Client: The target is large ribosomal subunit protein uL22 from Thermotogota. Its site spans helices, strands and a loop, mixing positively charged side chains with hydrophobic patches.

Target sequence: MVSENEKTRRPKRSIQHRQNKDENNIEIKAVAKFLRASPRKVRSVANTIRGKSVSEAFQVLEMSPKKAARLIEKVLRSAVANAENNANLSSDSLYISRCFVDDGPRYKRIWPRGRGRADIIQRRMCHVTVAVKSIEAKS

Starting minibinder, 77 residues: DEYMEELEDELVDVKLAFQNASIEQAEEIYEDYVARQLRLLAEQDDPEHRDFIIENIDIAEMAYLYFVKEKLEEQNQ

Co-folded model of the target and the binder:
């Protein structure tokens, strides 16, 4: 009598699982604008951590002596804090879903050449975005 | 060197703090930061350090105004 109910209960699970598994795919980010760093140099570091777990990314950044690594590290810490505070996610459960750098404005800097001469040189700023997701949502 | 690294580190923290702030909170964060930098500038004699502090104030202003602009545009949709 009840064997028919068992068959109807099971098929919905596989279809629902496939269609609905991304609905909790929350991406949390942090953005730092107008950083005093070259976009090219910062992109080089950003490329080394994209896709890694948060734990792996911090290890890579902490080993690097580059200014860009310290800047990205701070942005990553902010993204992780946002995920912990706003989405109740543990840092152990996070990976870097996006990490990218935008060009910012240029600023002028005076370079003393000696003998009363000075050159004006331009430096570029950048904007860094780091985004994290739950490793569970990766699947 | 170390002094300038500490100042830059504080500036980056201020920029990151804007993200989660209301416009009123961001104004307070910004004004407190500028007031602190002006006190440091009054005590500093090294021209390189003075120029760095002034530049940091300018950068903080750019970041603050950008944040306010984005926040107001979100409210006006």
């Amino acid at each position: 009598m009840v064997s028919e109910n068992e068959k109807t209960r099971r098929p919905k699970r596989s279809i629902q699982h496939r269609q609905n598994k991304d609905e909790n795919n929350i991406e949390i980010k942090a953005v730092a604008k107008f950083l005093r760093a070259s976009p090219r140099k910062v992109r080089s570091v950003a490329n080394t951590i994209r896709g890694k777990s948060v734990s792996e990314a911090f290890q890579v950044l902490e080993m690097s002596p580059k200014k860009a690594a310290r800047l990205i590290e701070k942005v990553l810490r902010s993204a992780v804090a946002n995920a912990e505070n706003n989405a109740n996610l543990s840092s152990d459960s996070l990976y870097i879903s996006r990490c990218f750098v935008d060009d910012g404005p240029r600023y002028k800097r005076i370079w003393p050449r000696g003998r009363g001469r000075a050159d004006i040189i331009q430096r570029r700023m950048c904007h860094v975005t780091v985004a994290v997701k739950s490793i569970e949502a990766k699947s | 060197d170390e002094y300038m690294e500490e100042l830059e580190d504080e500036l980056v923290d201020v920029k990151l703090a804007f993200q989660n702030a209301s416009i009123e909170q961001a104004e307070e964060i910004y004004e407190d930061y500028v007031a602190r930098q002006l006190r440091l500038l009054a005590e500093q004699d090294d021209p390189e350090h003075r120029d760095f502090i002034i530049e940091n104030i300018d950068i903080a202003e750019m970041a603050y105004l950008y944040f306010v602009k984005e926040k107001l545009e979100e409210q006006n949709q």

Consultant: The binder meets that site with helices 1 and 3. All structures and binding outcomes here are computed predictions, and none comes from an assay. Each variant is compared with the parent sequence, meaning the best design so far.

Client: Binder Y66, in helix 3, hydrogen-bonds to target K33 and rests against K33 and F34. What does Y66S do to the strength of the complex?

Consultant: It is predicted to strengthen it, so Y66S enters the parent sequence. Serine keeps the hydrogen bond and the F34 contact, while binder E70 gains a salt bridge to K33. Removing the ring may let that charge pair form.

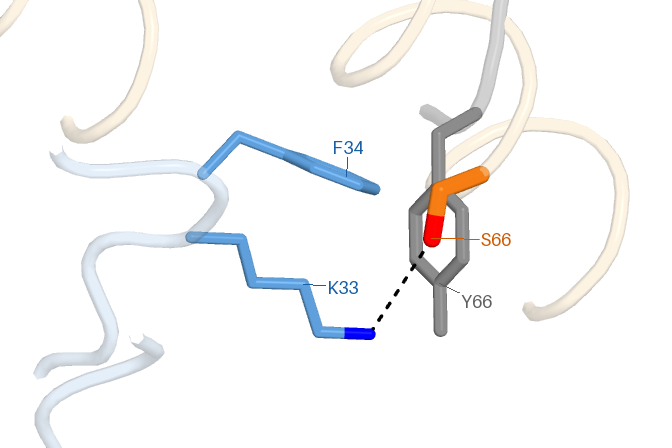
Y66S beside target K33 and F34, with the old side chain gray, the new one orange and target residues blue. Here and below, any dashes link polar atoms that lie close in one sampled model; the text goes by what most predictions agree on, which may be fewer bonds.

Client: Binder L16, in helix 1, nestles against target A32, K74, V75 and S78. Does L16F compromise binding relative to the parent sequence?

Consultant: Yes, severely, in the prediction. Phenylalanine touches the same residues, but binder V12 leaves target L35, and binder Q19 and N20 lose hydrogen bonds to target S78 and N82. The larger ring probably displaces its neighbors.

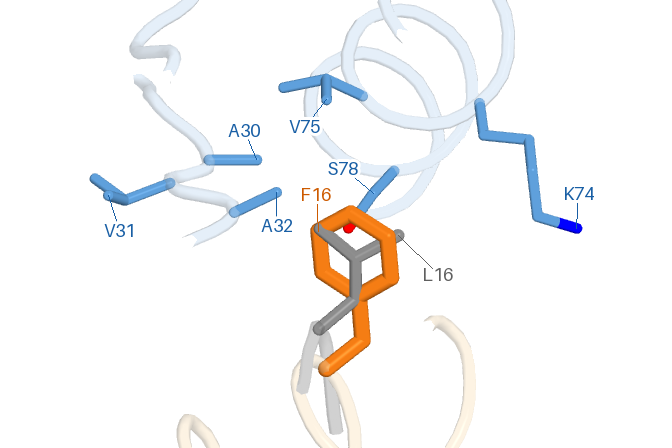
L16F beside target A32, K74, V75 and S78.

Client: Binder N56, in helix 3, hydrogen-bonds to R36 in a target loop. Would you keep the N56W variant or drop it?

Consultant: Drop it; predicted binding suffers badly. Tryptophan finds no stable partner and binder F52 loses R36, although binder D51 gains contacts with target R109 and W111. The bulky ring may disturb the fit around R36.

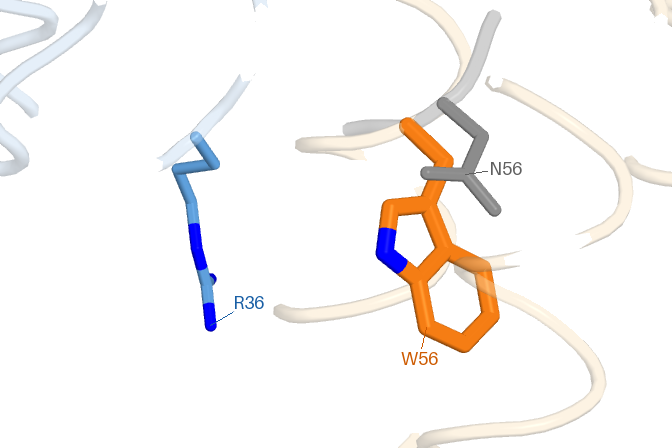
N56W beside target R36.

Client: Binder N20, in helix 1, hydrogen-bonds to target N82. What does N20V do to the strength of the complex?

Consultant: Nothing notable is predicted, so N20 stays. Valine only grazes N82, while binder Q19 gains contact with target V31 and loses its hydrogen bond to target S78. The bond to N82 appears dispensable.

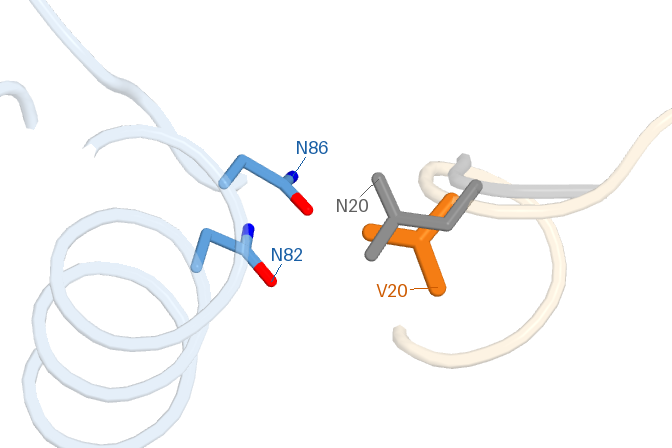
N20V beside target N82 and N86.

Client: Binder Q77, at the chain's end, just brushes target K7. Does Q77E compromise binding?

Consultant: No, it is predicted to match the parent sequence, which stays as it is. Glutamate makes no lasting target contact. A negative charge probably offers little without a partner held nearby, even against a target rich in lysine and arginine.

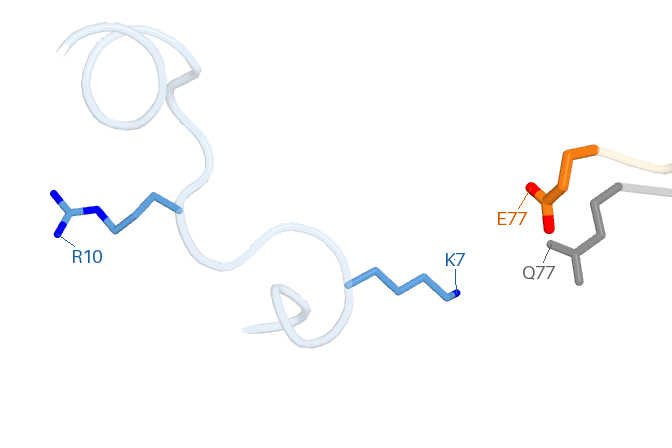
Q77E with target K7 and R10.

Client: N20H puts histidine where binder N20 hydrogen-bonds to target N82. Would you keep that variant or drop it?

Consultant: Drop it; modelled binding suffers. Histidine also hydrogen-bonds to N82, so the contacts do not explain the loss.

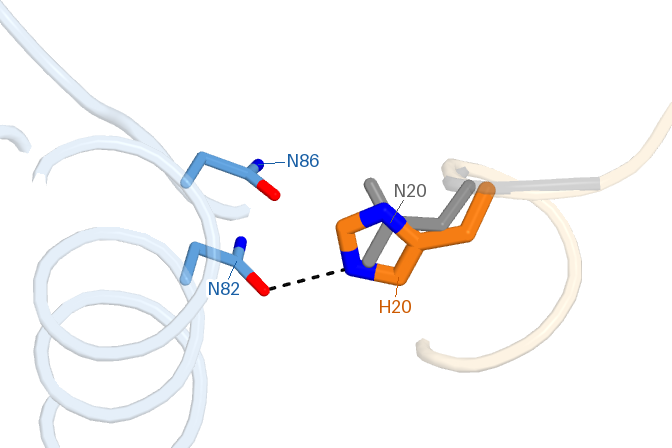
N20H beside target N82 and N86.

Client: L16Y replaces the binder leucine lying against target A32, K74, V75 and S78. What does it do to the complex?

Consultant: It is predicted to weaken it greatly. No reliable bound arrangement emerges, so new contacts cannot be assigned. Tyrosine's ring and polar hydroxyl may be too much for the space leucine fills.

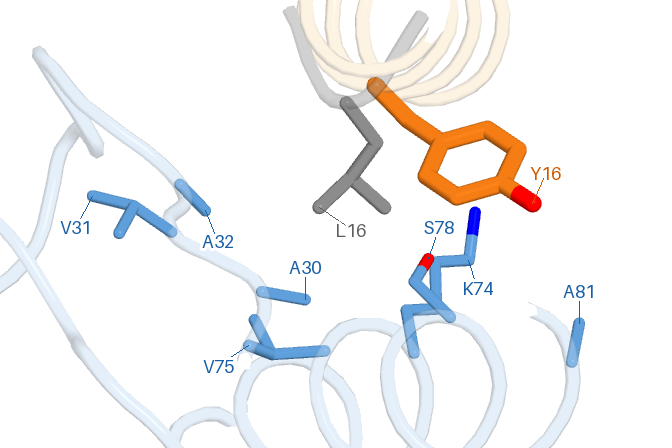
L16Y with target A32, K74, V75, S78 and A81.

Client: Binder V12, in helix 1, sits against target L35 and K74. Does V12E compromise binding?

Consultant: Yes, predicted binding falls sharply, and the binder cannot be placed with confidence. Although K74 is positive, valine probably touches its hydrocarbon stem. Burying a carboxylate between that stem and L35 would be costly.

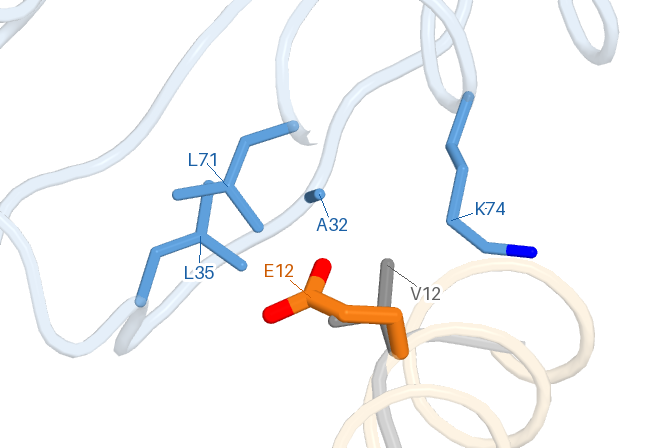
The V12E variant laid onto the earlier design's pose, with target A32, L35, L71 and K74.

Client: Binder I59, in helix 3, leans on target R36 and M125. Would you keep I59W or drop it?

Consultant: Drop it; computed binding is far worse. Tryptophan retains M125 and reaches target F34 and P105, but leaves R36, and binder M62 loses M125. The ring seems to crowd a patch that the smaller isoleucine shares with its neighbor.

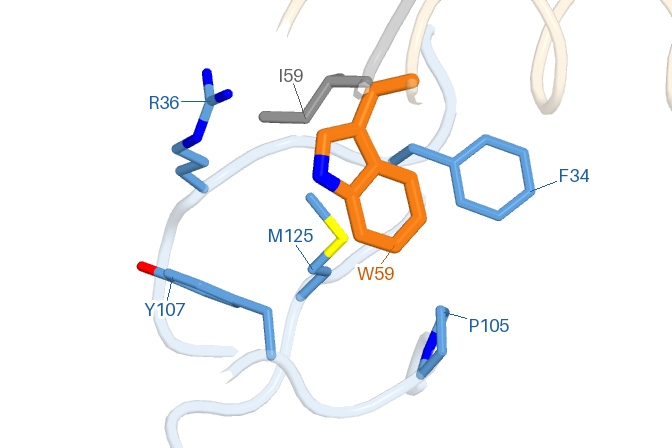
I59W beside target F34, R36, P105 and M125.

Client: Binder E55, in helix 3, forms a salt bridge with target R36 and touches target Y107. What does E55Q do to binding strength?

Consultant: Nothing notable in the prediction, so E55 stays. Glutamine hydrogen-bonds to R36 and to the backbone of target K108, which may compensate for the lost charge pair.

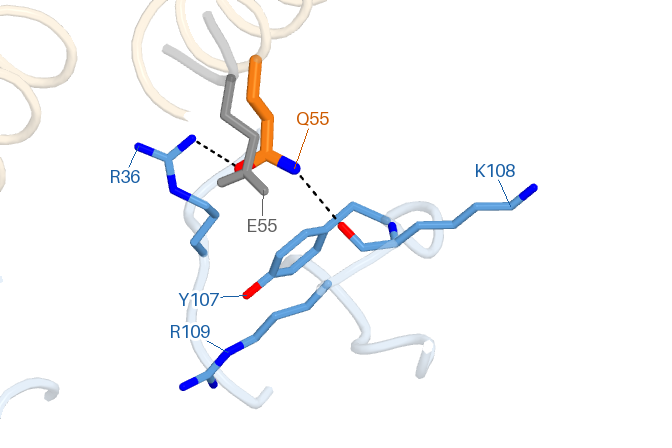
E55Q beside target R36, Y107 and K108.

Client: Binder Q19, in helix 1, touches target A30 and hydrogen-bonds to target S78 and the V31 backbone. Does Q19N compromise binding?

Consultant: No, it is a predicted improvement, and Q19N joins Y66S in the parent sequence. Asparagine keeps the A30 and V31 contacts and gives up S78, while binder N20 gains a hydrogen bond to target N86. Shortening the side chain by one carbon may let this part of the helix settle better.

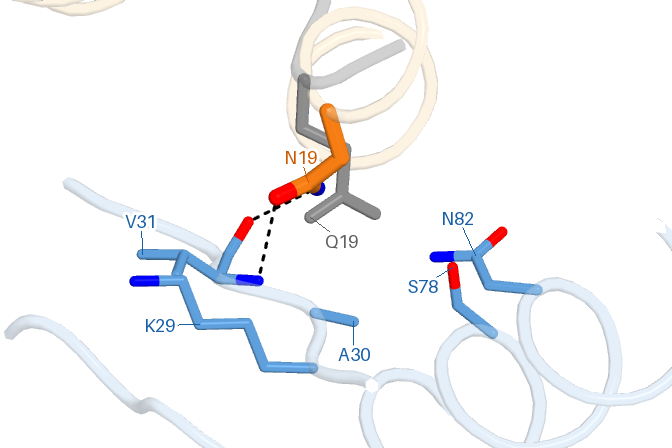
Q19N beside target A30, V31, S78 and N82.

Client: N56D makes the binder asparagine that hydrogen-bonds to target R36 acidic. Keep it or drop it?

Consultant: Either way; predicted binding hardly shifts, and N56 stays. Aspartate forms a salt bridge with R36, binder E55 pairs with target R123, and binder D58 hydrogen-bonds to target Y107, while binder E8 loses its packing against R36. Such polar gains may only repay the cost of shedding water.

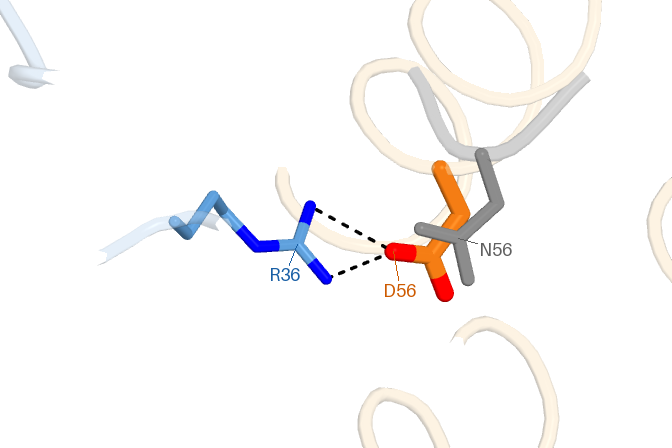
N56D beside target R36.

Client: Binder D46 lies in a loop and has no stable target contact. What does D46S do to the strength of the complex?

Consultant: Nothing notable is expected, and it is not carried forward. Serine also has no partner, probably because this loop lies outside the interface. Binder E8 loses its packing against target R36 at no evident cost.

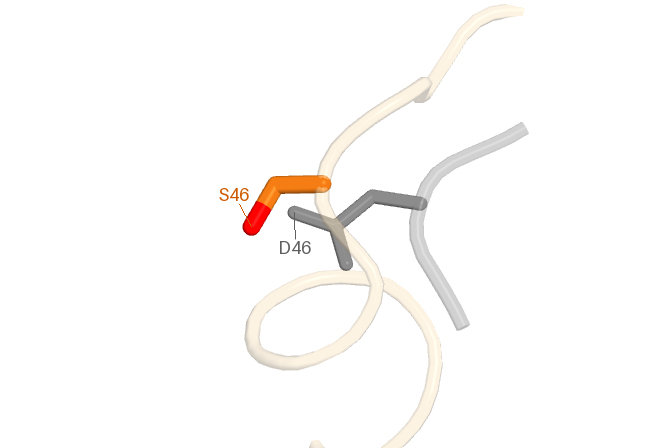
D46S, with no target residue close enough to be drawn.

Client: L16M puts methionine where binder L16 meets target A32, K74, V75 and S78. Does it compromise binding?

Consultant: Yes, it is predicted to. Methionine holds only A32 and V75, and packing is lost between binder E8, D9 and V12 and target R36, K74 and L35, respectively. A flexible, unbranched chain probably fills this space less well, despite being hydrophobic.

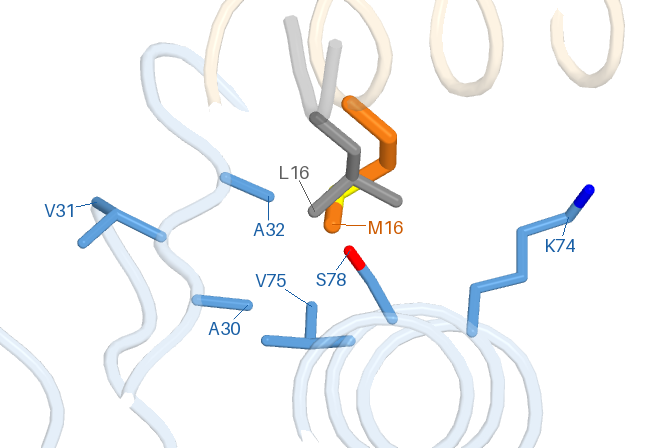
L16M beside target A32, K74, V75 and S78.

Client: N56Y puts tyrosine in place of the binder asparagine bonded to target R36. Would you keep that variant?

Consultant: Drop it; predicted binding suffers. Tyrosine only skims R36. Some contacts appear elsewhere, including a salt bridge from binder E55 to target R123, but binder E8 loses its bridge to target K67 and binder V12 leaves target L35. As with tryptophan, an aromatic ring here may shift the wider interface.

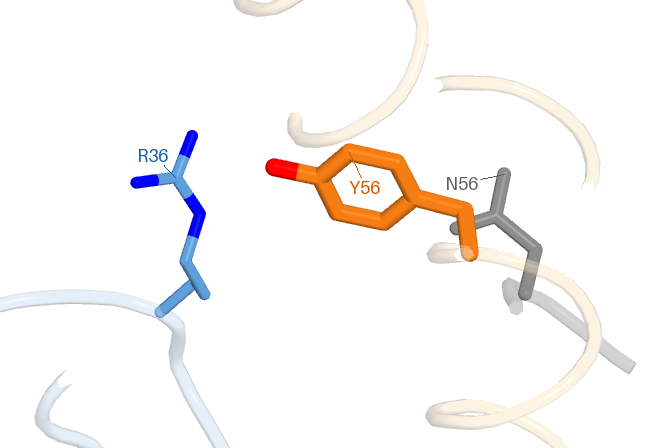
N56Y beside target R36.

Client: N56Q lengthens that same binder amide, the one hydrogen-bonded to target R36. What does it do to the complex?

Consultant: Nothing notable to its predicted strength, so N56 stays. Glutamine has no steady partner. Binder D51 gains target R109 and W111, while binder E8 and F52 lose packing against R36 and binder K15 loses its bond to the target K33 backbone. Since losing N56's hydrogen bond is tolerated, bulk is the likelier problem with the aromatics.

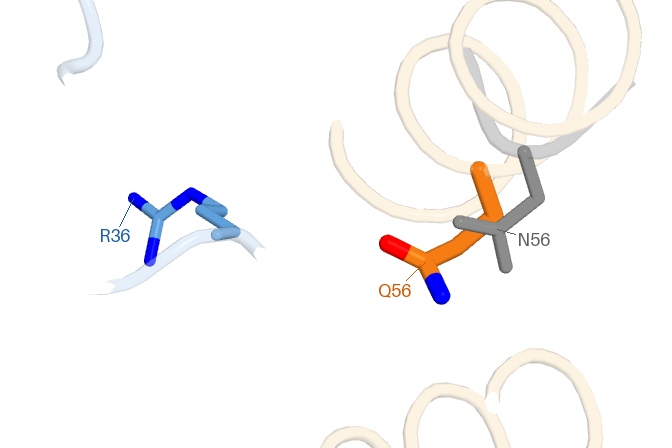
N56Q beside target R36.

Client: L16N puts a polar amide where binder L16 contacts target A32, K74, V75 and S78. Does it compromise binding?

Consultant: Yes, by a large predicted margin. Asparagine touches only S78, adding a backbone hydrogen bond, and binder E8, D9 and V12 lose packing as they do with methionine. Its shape resembles leucine's, which suggests that nonpolar character matters here too.

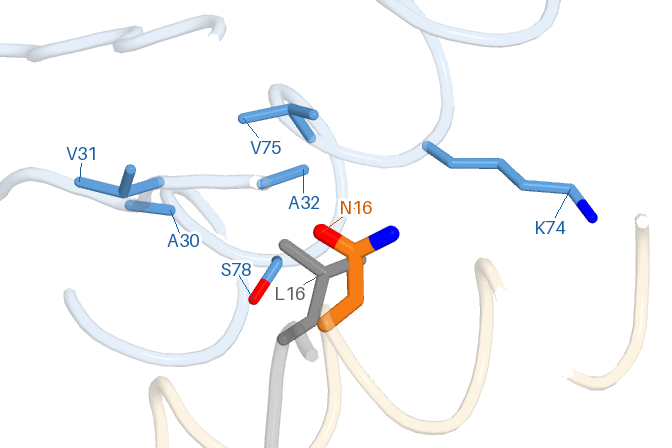
L16N beside target A32, K74, V75 and S78.

Client: Binder F52, in helix 3, lies against target R36. Would you keep F52D or drop it?

Consultant: Either way; computed binding is about the same, and F52 stays. Aspartate forms a salt bridge with target R109, and binder E48 reaches target R109 and W111, while binder N56 and I59 lose R36. The gains and losses seem to cancel.

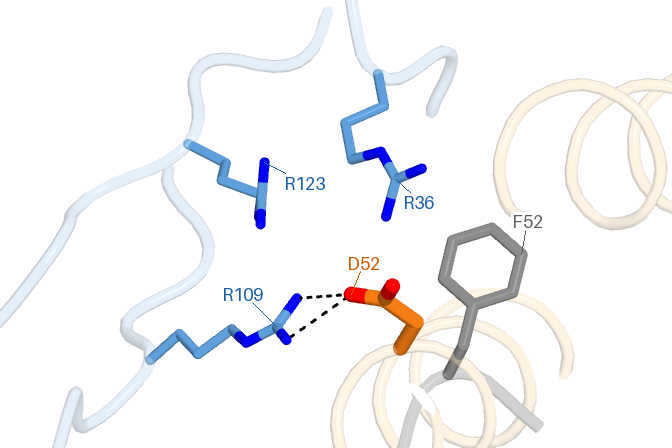
F52D beside target R36, R109 and R123.

Client: With Q19N in the parent sequence, binder L16 still touches target A32, K74, V75 and S78. What does L16F do to the complex in this setting?

Consultant: It is again predicted to weaken it greatly. The ring keeps those partners, but binder V12 loses target L35, and binder E8 loses its packing against target R36 and its bridge to target K67. The shorter residue at binder position 19 apparently does not make room for it.

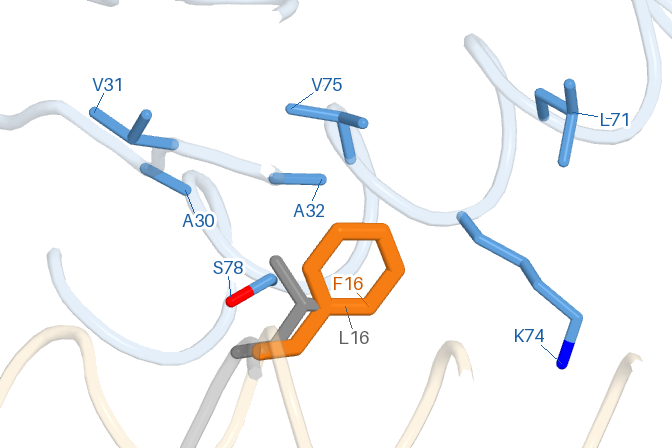
L16F beside target A32, L71, K74, V75 and S78.

Client: Which design comes out best overall?

Consultant: The one carrying Y66S and Q19N. It is predicted to bind far better than the starting design, with a confidently modelled interface.

Its sequence: DEYMEELEDELVDVKLAFNNASIEQAEEIYEDYVARQLRLLAEQDDPEHRDFIIENIDIAEMAYLSFVKEKLEEQNQ

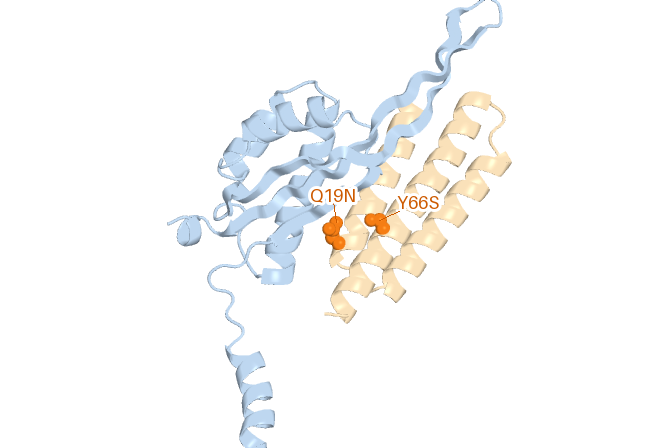
The whole final complex, with the target pale blue, the binder pale orange and the side chains from Q19N and Y66S as orange spheres.

Client: What does this target want from a binder?

Consultant: The predictions favor a closely fitted hydrophobic center on helix 1, with binder L16 against target A32, K74, V75 and S78, and binder V12 against target L35 and K74. Around it, binder E8 pairs with target R36 and K67, binder D9 and D13 pair with target K74, and binder K15 bonds to the target backbone, though no variant tests these charged positions. A short amide is favored at binder position 19, facing the target V31 backbone.

On helix 3, they favor isoleucine over tryptophan at position 59, sharing target M125 with binder M62, and a small serine at 66, with binder E70 reaching target K33. Binder positions 52, 55 and 56 tolerate the acidic or amide replacements tried, without gain.

They disfavor aromatic, unbranched or polar replacements for binder L16, a negative charge at 12, histidine at 20, and large rings at 56 or 59. Both predicted gains come from smaller side chains that keep a hydrogen bond while a neighbor gains a polar contact.